Nanobody design against a Bradyrhizobium DUF6894 domain-containing protein

The target is a DUF6894 domain-containing protein from Bradyrhizobium: MRTYYFDMKDGVPARDRVGLAFASDADAIRHSELMAKQIRDRQPIGDVDRHIVIVDDLGKEIHRQAIYPGGV

The starting nanobody, numbered sequentially along its chain, is: QVQLVESGGGLVQSGDSLRLSCTASGRTSGLAFMGWYRQAPGKRRELVADIFIFSSIIYADSVKGRFTISRDNTKDTVYLQMNSLKPEDTAVYYCNAVDVRLLAEYWGKGTQVTVSS

Structure prediction before any mutation:
């Protein structure tokens, strides 16, 4: 189990100071997909640059999850 | 782990104003959404207003221009200013909050708003 931090970025980061534990990077990535879906479901139209950044407990960025996929 | 307490409901006349407040307590640091829903007797609960942590706001069409949502993150409190109230606004108003990081949704017990003609 490792702790992962789920920062939200909208030009200015909203940093996760608590974190959540997952058994793998893949599980943390799957969680960020659920977070993005929950945001999209409540606000279907939003800033295409808004995203979730996953950082592990060593400070390494492991994934960027778009909240609004594929805007043109 | 989050409790929501509404206040400010009551009985008013058509054309009056009310201000609802909802204060969150507990593990509130992750609340990305706070908002208001309402349910009239015999109807489904419907969205009234929703405010995101980055200040994006959604209103139901039926309340646009009359209701204003605002949020004070230092007090973990969301407000609903309801102006020009109509009898069709009569409902129980529920506070709602979502912790997106935890995928958790919280509801208050509701506060009654009754608008007489």
């Amino acid at each position: 189990m490792r702790t992962y931090y789920f920062d939200m970025k909208d030009g200015v980061p909203a940093r996760d100071r608590v974190g959540l534990a997952f058994a793998s990077d893949a599980d943390a990535i799957r969680h960020s997909e659920l977070m993005a879906k929950q945001i999209r479901d409540r606000q279907p139209i939003g800033d295409v640059d808004r995203h979730i950044v996953i950082v592990d407990d060593l400070g390494k960025e492991i994934h960027r999850q778009a909240i609004y996929p594929g805007g043109v | 782990q989050v409790q929501l307490v509404e206040s400010g409901g009551g009985l008013v006349q058509s054309g009056d104003s009310l201000r609802l407040s909802c204060t969150a307590s507990g593990r509130t640091s992750g609340l990305a959404f706070m908002g208001w829903y309402r349910q009239a007797p015999g109807k489904r609960r419907e969205l009234v207003a929703d405010i995101f942590i980055f200040s994006s706001i959604i209103y139901a069409d039926s309340v646009k221009g009359r209701f204003t949502i605002s949020r004070d993150n230092t007090k973990d409190t969301v407000y609903l200013q309801m102006n020009s109230l109509k009898p069709e606004d009569t409902a129980v108003y529920y506070c709602n909050a979502v912790d997106v990081r935890l995928l958790a949704e919280y509801w208050g017990k509701g506060t009654q708003v009754t608008v007489s003609s």

All structures and binding effects here, however plausible, are computed rather than measured.

The first step is D50N + I58N, both in CDR2, and predicted binding is improved. Asn50 gives up the salt bridge from Asp50 to target Arg42 and instead hydrogen-bonds to that residue's backbone and to target Gln43. Asn58 lies against Gln43 as the isoleucine did, and adds its own hydrogen bond to the Arg42 backbone. Neutral amides may suit the exposed polar groups at this helix end. The design becomes the current lead.

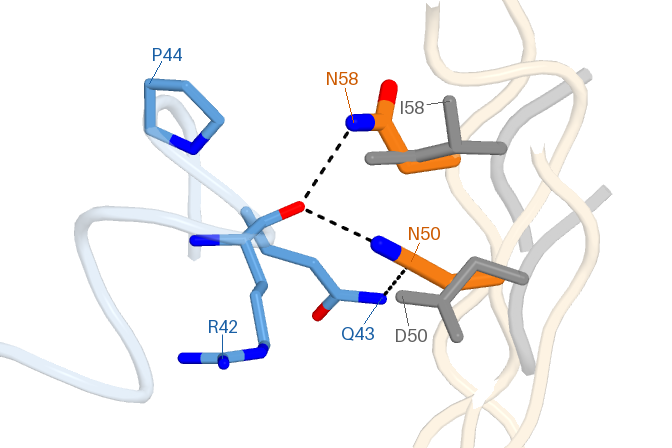
D50N + I58N beside target Arg42, Gln43 and Pro44, with old side chains gray, new ones orange and target residues blue. Here and below, any dashes link polar atoms that lie close in one sampled model; a bond that most other predictions lack is treated as absent in the text.

Next, I53R + F54L is predicted to stabilize the complex. Ile53 has no stable contact, whereas Arg53 grazes target Val12 and Ala14. Leu54 loses the packing of Phe54 against target Met8, Asp10 and Ala14. The contacts do not explain the gain, but both swaps are carried forward.

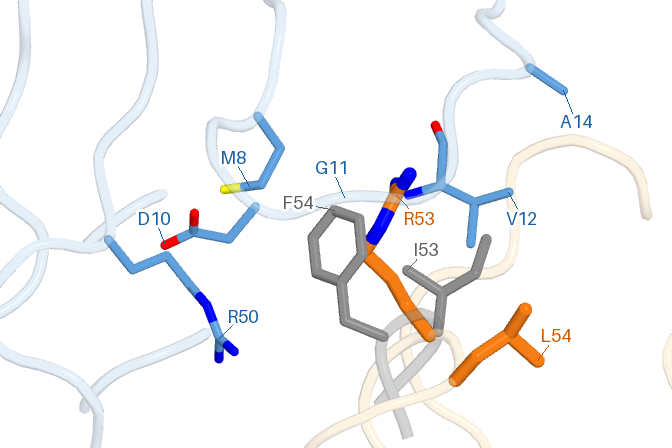
I53R + F54L near target Met8, Asp10, Val12 and Ala14.

With R53F + L103A, predicted affinity is lower. Phe53 settles against target Met8 and Ala14, and binder Val100 gains a backbone hydrogen bond to target Gln38. In CDR3, however, Leu103 covers target His31, Leu34, Met35 and Gln38, while alanine only just reaches Gln38. Uncovering this helix face probably costs more than the new contacts return, and the current lead stays.

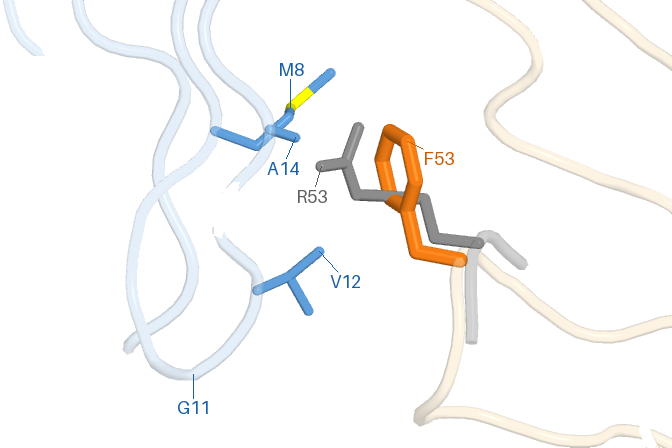
R53F with target Met8, Val12 and Ala14.

S56D + R101N is predicted to be strongly deleterious. Asp56 forms a salt bridge with target Arg50 in place of the hydrogen bonds from Ser56 to target Gln43 and Arg50. Asn101 keeps the backbone hydrogen bond to target His31 but loses what the long arginine side chain provides: a salt bridge to target Asp16, a hydrogen bond to the backbone of target Gly19, and packing against target Asp16, Val18 and Leu20. That loss is the likelier cause. Neither swap is kept.

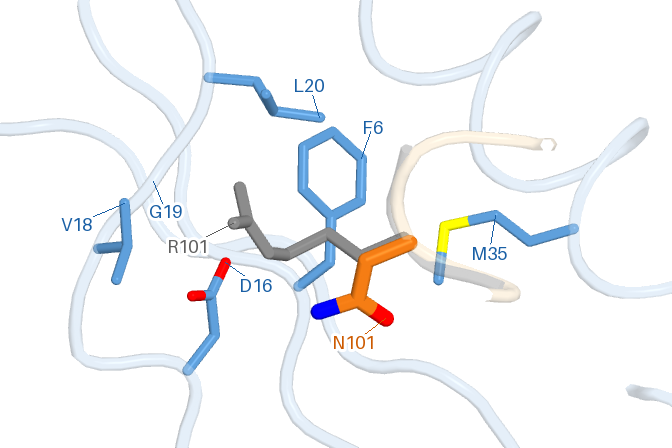
R101N among target Asp16, Val18, Gly19 and Leu20.

The step N58I + L102F greatly reduces predicted binding. Ile58 rests on target Gln43 but cannot hydrogen-bond to the backbone of target Arg42. Phe102 makes fuller contact with target Leu20 than the leucine does, yet binder Val100 comes away from target Met35 and Ile39, and binder Arg101 loses its bond to target Gly19. The bulky ring may displace CDR3, though its effect cannot be separated from the loss of Asn58. Both swaps are dropped.

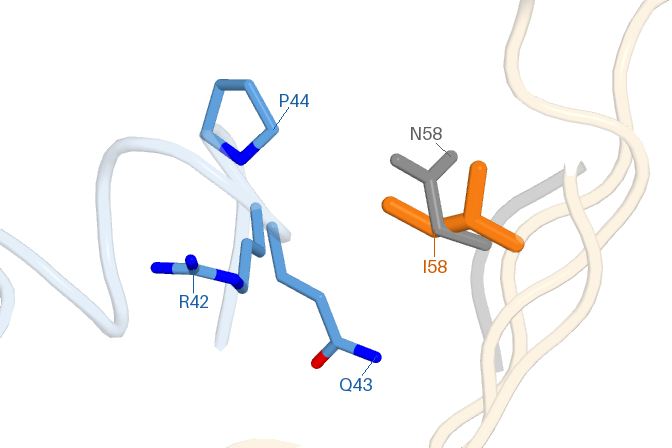
N58I next to target Arg42, Gln43 and Pro44.

F52V + R101N is far inferior to the current lead by the score. Phe52 sits against target Met8, Ile39 and Arg50, whereas the smaller valine merely brushes target Gln43. Asn101 again retains only the backbone bond to target His31. Shortening both side chains removes packing from CDR2 and CDR3 together, which plausibly explains the size of the drop.

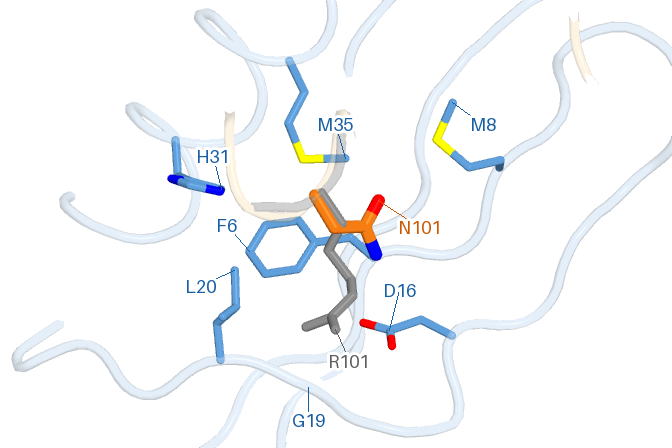
R101N with target Phe6, Asp16, Leu20, His31 and Met35.

For F33Y + R53Y, predicted affinity is much lower. In CDR1, Phe33 lies against target Ile39, Arg42 and Gln43. Tyr33 adds hydrogen bonds to the Ile39 backbone and to Gln43, while binder Asn50 loses its own bond to Gln43. Tyr53 leans on target Val12 and Ala14. The hydroxyl at 33 may be costly to bury or may compete with Asn50, but the contacts do not clearly account for so large a loss. The current lead stands.

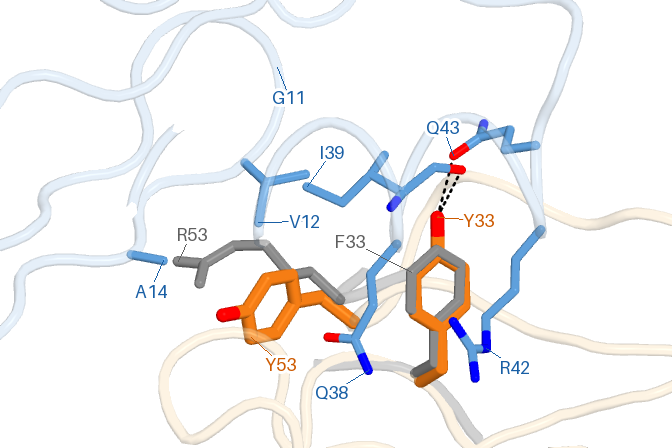
F33Y + R53Y with target Val12, Ala14, Ile39, Arg42 and Gln43.

F33L + D99G is predicted to destabilize the complex. Leu33 still meets target Arg42 and Gln43 but no longer reaches target Ile39. Position 99 only skims target Gln38 before and after, and packing on Gln38 passes from binder Leu103 to Val98. Either the missing hydrophobic contact or a loop loosened by glycine could be responsible, and the pair is discarded.

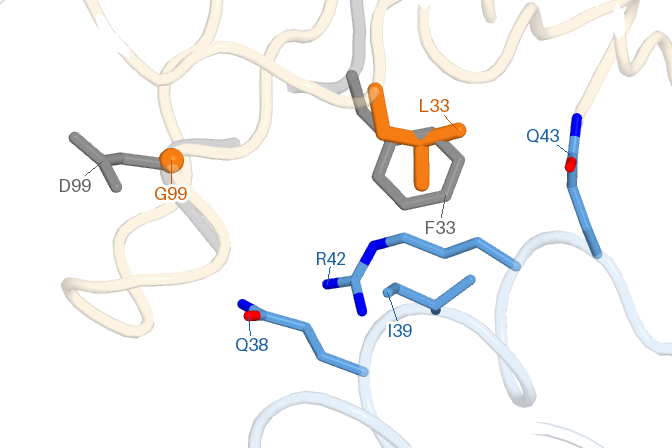
F33L + D99G near target Gln38, Ile39, Arg42 and Gln43.

After R53L + R101M + L103Y, predicted binding is sharply reduced. No reliable arrangement of the complex emerges, so there are no new contacts to compare. The step replaces Arg101 and Leu103, both extensively engaged with the target in the current lead, but the loss cannot be assigned to any one swap. None is kept.

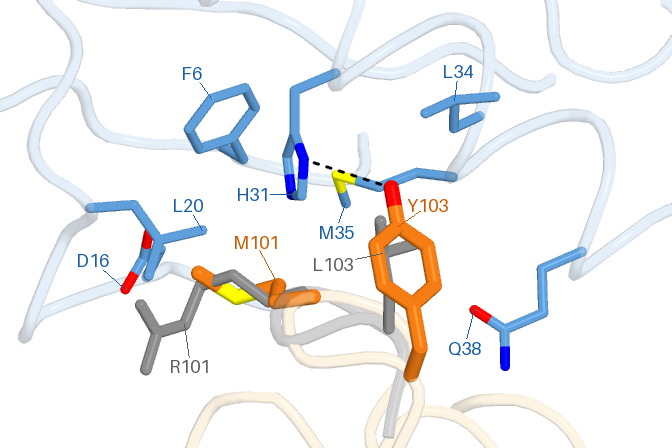
R101M + L103Y with target Asp16, Leu20, His31, Leu34 and Met35.

F33M + R101L is predicted to be beneficial. Flexible Met33 preserves the phenylalanine's contacts with target Ile39, Arg42 and Gln43. Leu101 gives up the salt bridge to target Asp16 and the bond to target Gly19, but keeps the backbone bond to target His31 and nestles against target Phe6, Asp16, Leu20 and Met35. This suggests that the site is largely hydrophobic and needs filling more than it needs a charge, which would also fit the poor showing of asparagine. This design is now the current lead.

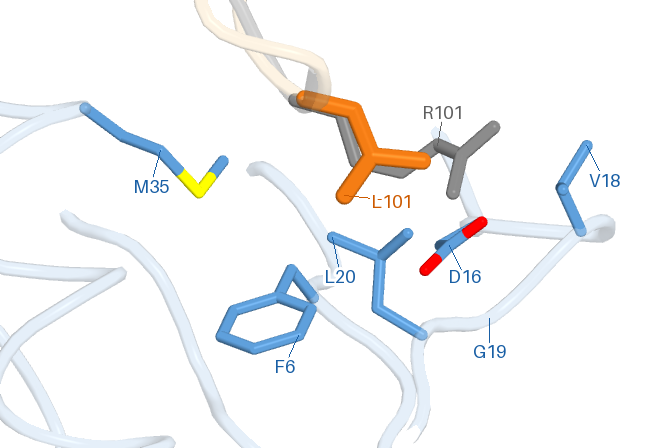
R101L among target Phe6, Asp16, Leu20 and Met35.

With N50D + V100M, the complex is predicted to be strongly destabilized. Asp50 trades its bond to the backbone of target Arg42 for a salt bridge, and binder Tyr37 and Asn96 also hydrogen-bond to that arginine. Met100 adds target Gln38 to the valine's contacts with target Met35 and Ile39. Meanwhile binder Val98 parts from Arg42, and binder Leu101 from Met35. The added polar bonds apparently fail to offset the disturbed packing, and the swaps are set aside.

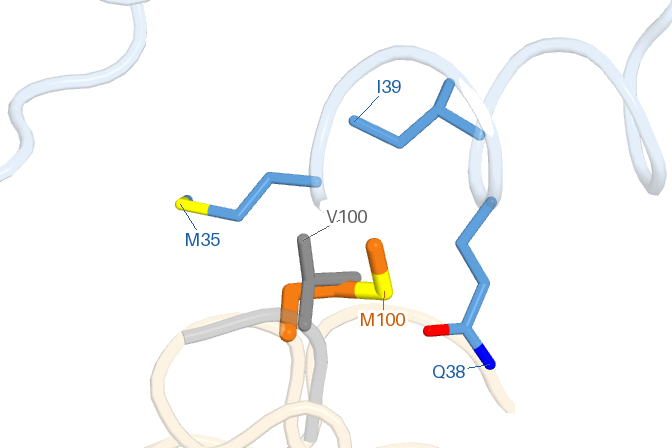
V100M beside target Met35, Gln38 and Ile39.

N50D + L101R restores two starting residues, and predicted affinity is far lower. The salt bridges to target Arg42 and Asp16 return, but position 101 loses target Phe6 and Met35, binder Met33 loses target Gln43, and binder Val98 again loses Arg42. Charged groups must shed water to enter an interface, and these salt bridges may not repay that cost. The current lead keeps Asn50 and Leu101.

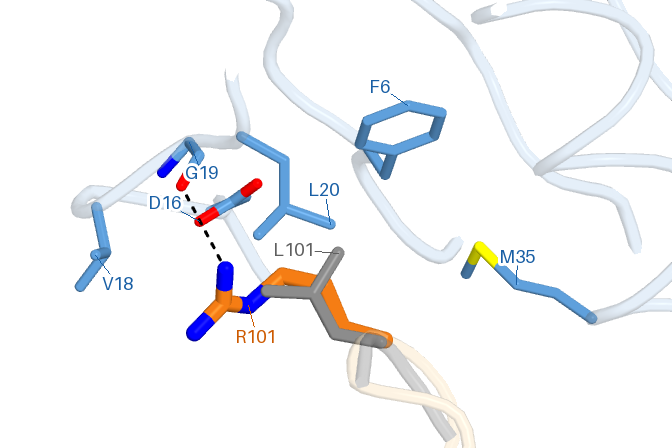
L101R with target Phe6, Asp16, Val18, Gly19, Leu20 and Met35.

L31P + V98L + A104K is superior by the score. Pro31 lightly touches target Met8, where the leucine has no lasting contact. Leu98 holds target Arg42 but lets go of target Gln38, and Lys104 loses the alanine's faint contact with Gln38. Elsewhere, binder Ser29, Leu54 and Asn58 gain packing on target Val18, Val12 and Gln43 respectively, while binder Leu101 loses target Met35. The benefit may be indirect, perhaps from proline shaping CDR1, though no swap is tested alone. All three enter the current lead.

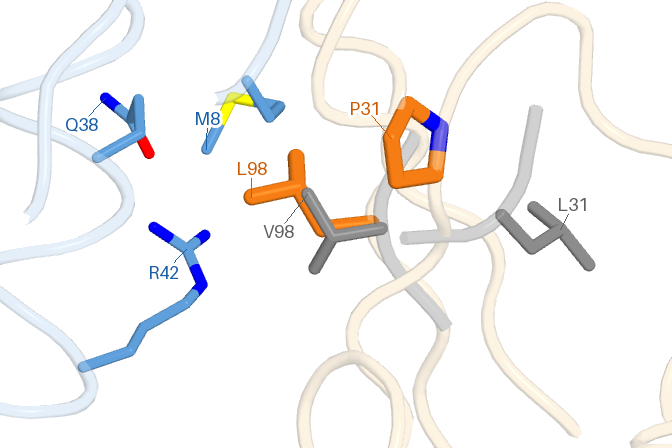
L31P + V98L near target Met8, Gln38 and Arg42.

F52L + R53T leaves predicted binding essentially unchanged. Leu52 makes only glancing contacts where Phe52 rests on target Met8 and Ile39. Thr53 packs against target Asp10 and hydrogen-bonds to its backbone, and binder Ser56 also bonds to Asp10, while binder Leu54 leaves target Val12. The new polar contacts may roughly balance the lost packing. The current lead is retained.

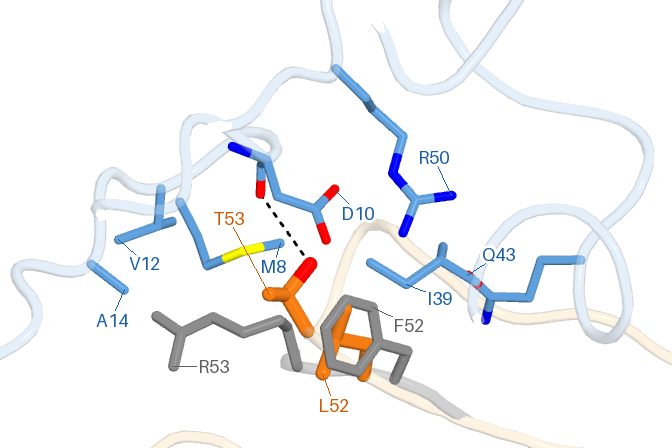
F52L + R53T with target Met8, Asp10, Val12 and Ile39.

The pair F52L + L103N is predicted to be deleterious. Leu52 holds target Ile39 but not target Met8. Asn103 hydrogen-bonds to target Gln38 and stays against target Leu34, but loses target His31 and Met35. Since Leu52 is tolerated in the previous step, albeit with a different partner, the polar residue on this mostly hydrophobic helix face is the likelier culprit. Neither swap is adopted.

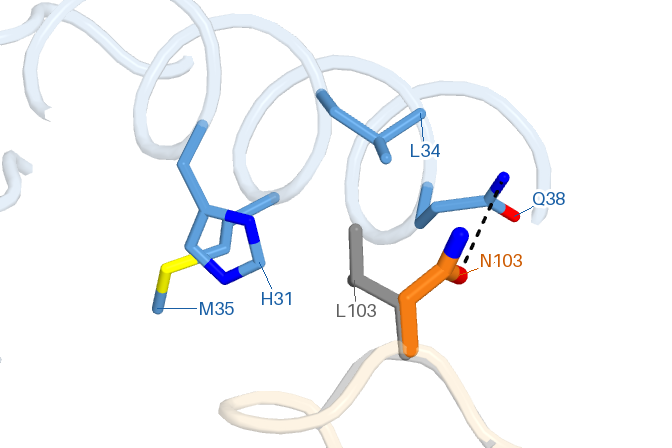
L103N against target His31, Leu34, Met35 and Gln38.

With R53I + L103V, predicted binding is reduced. Ile53, like the arginine, makes only marginal contact. Val103 keeps target Leu34, Met35 and Gln38 but falls short of target His31. Together with the alanine and asparagine results, this suggests that position 103 needs leucine's reach as well as its hydrophobicity. The current lead does not change.

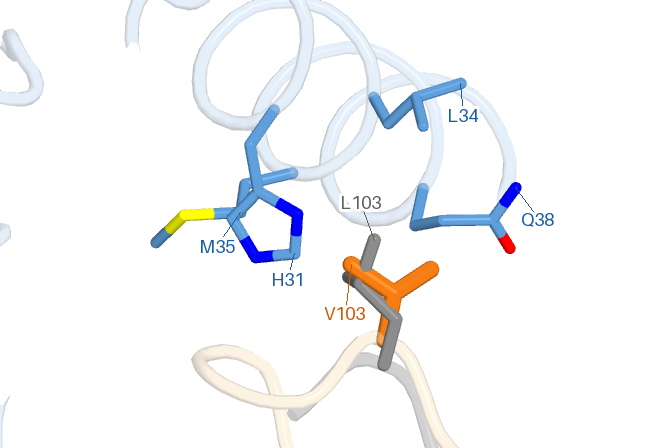
L103V beside target His31, Leu34, Met35 and Gln38.

The best design overall carries L31P + F33M + D50N + I53R + F54L + I58N + V98L + R101L + A104K. Its interface is confidently modelled, and its predicted binding is greatly improved over the start. Its sequence is: QVQLVESGGGLVQSGDSLRLSCTASGRTSGPAMMGWYRQAPGKRRELVANIFRLSSINYADSVKGRFTISRDNTKDTVYLQMNSLKPEDTAVYYCNALDVLLLKEYWGKGTQVTVSS

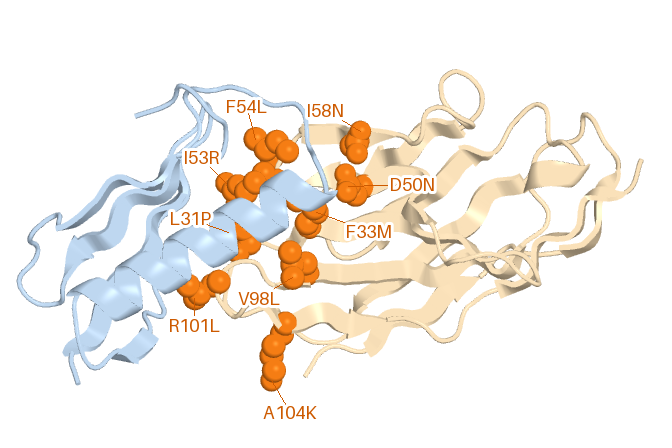
The final complex, with the target pale blue, the binder pale orange and side chains that differ from the start as orange spheres.

The predictions favor a binder that covers this target's hydrophobic surfaces with well-fitted nonpolar side chains. In CDR3, that means Leu101 against target Phe6, Val18 and Leu20 with its backbone bonded to target His31, Val100 on target Met35 and Ile39, and Leu103 across target His31, Leu34, Met35 and Gln38. Binder Met33 and Phe52 also cover Ile39, with Phe52 extending to target Met8. Around target Arg42 and Gln43, they favor neutral hydrogen-bonding asparagines at binder positions 50 and 58, accompanied by the binder's Ser56 backbone bond, Leu98 packing and Glu105 salt bridge.

The predictions disfavor designs with a shorter or polar residue at binder position 103, asparagine at 101, aspartate at 50, tyrosine or leucine at 33, or more bulk at 100 or 102. Because every step combines swaps, these preferences are inferences, best supported where they recur at 50, 101 and 103. Across the steps, an added salt bridge or hydrogen bond is seldom predicted to help when it comes at the expense of packing.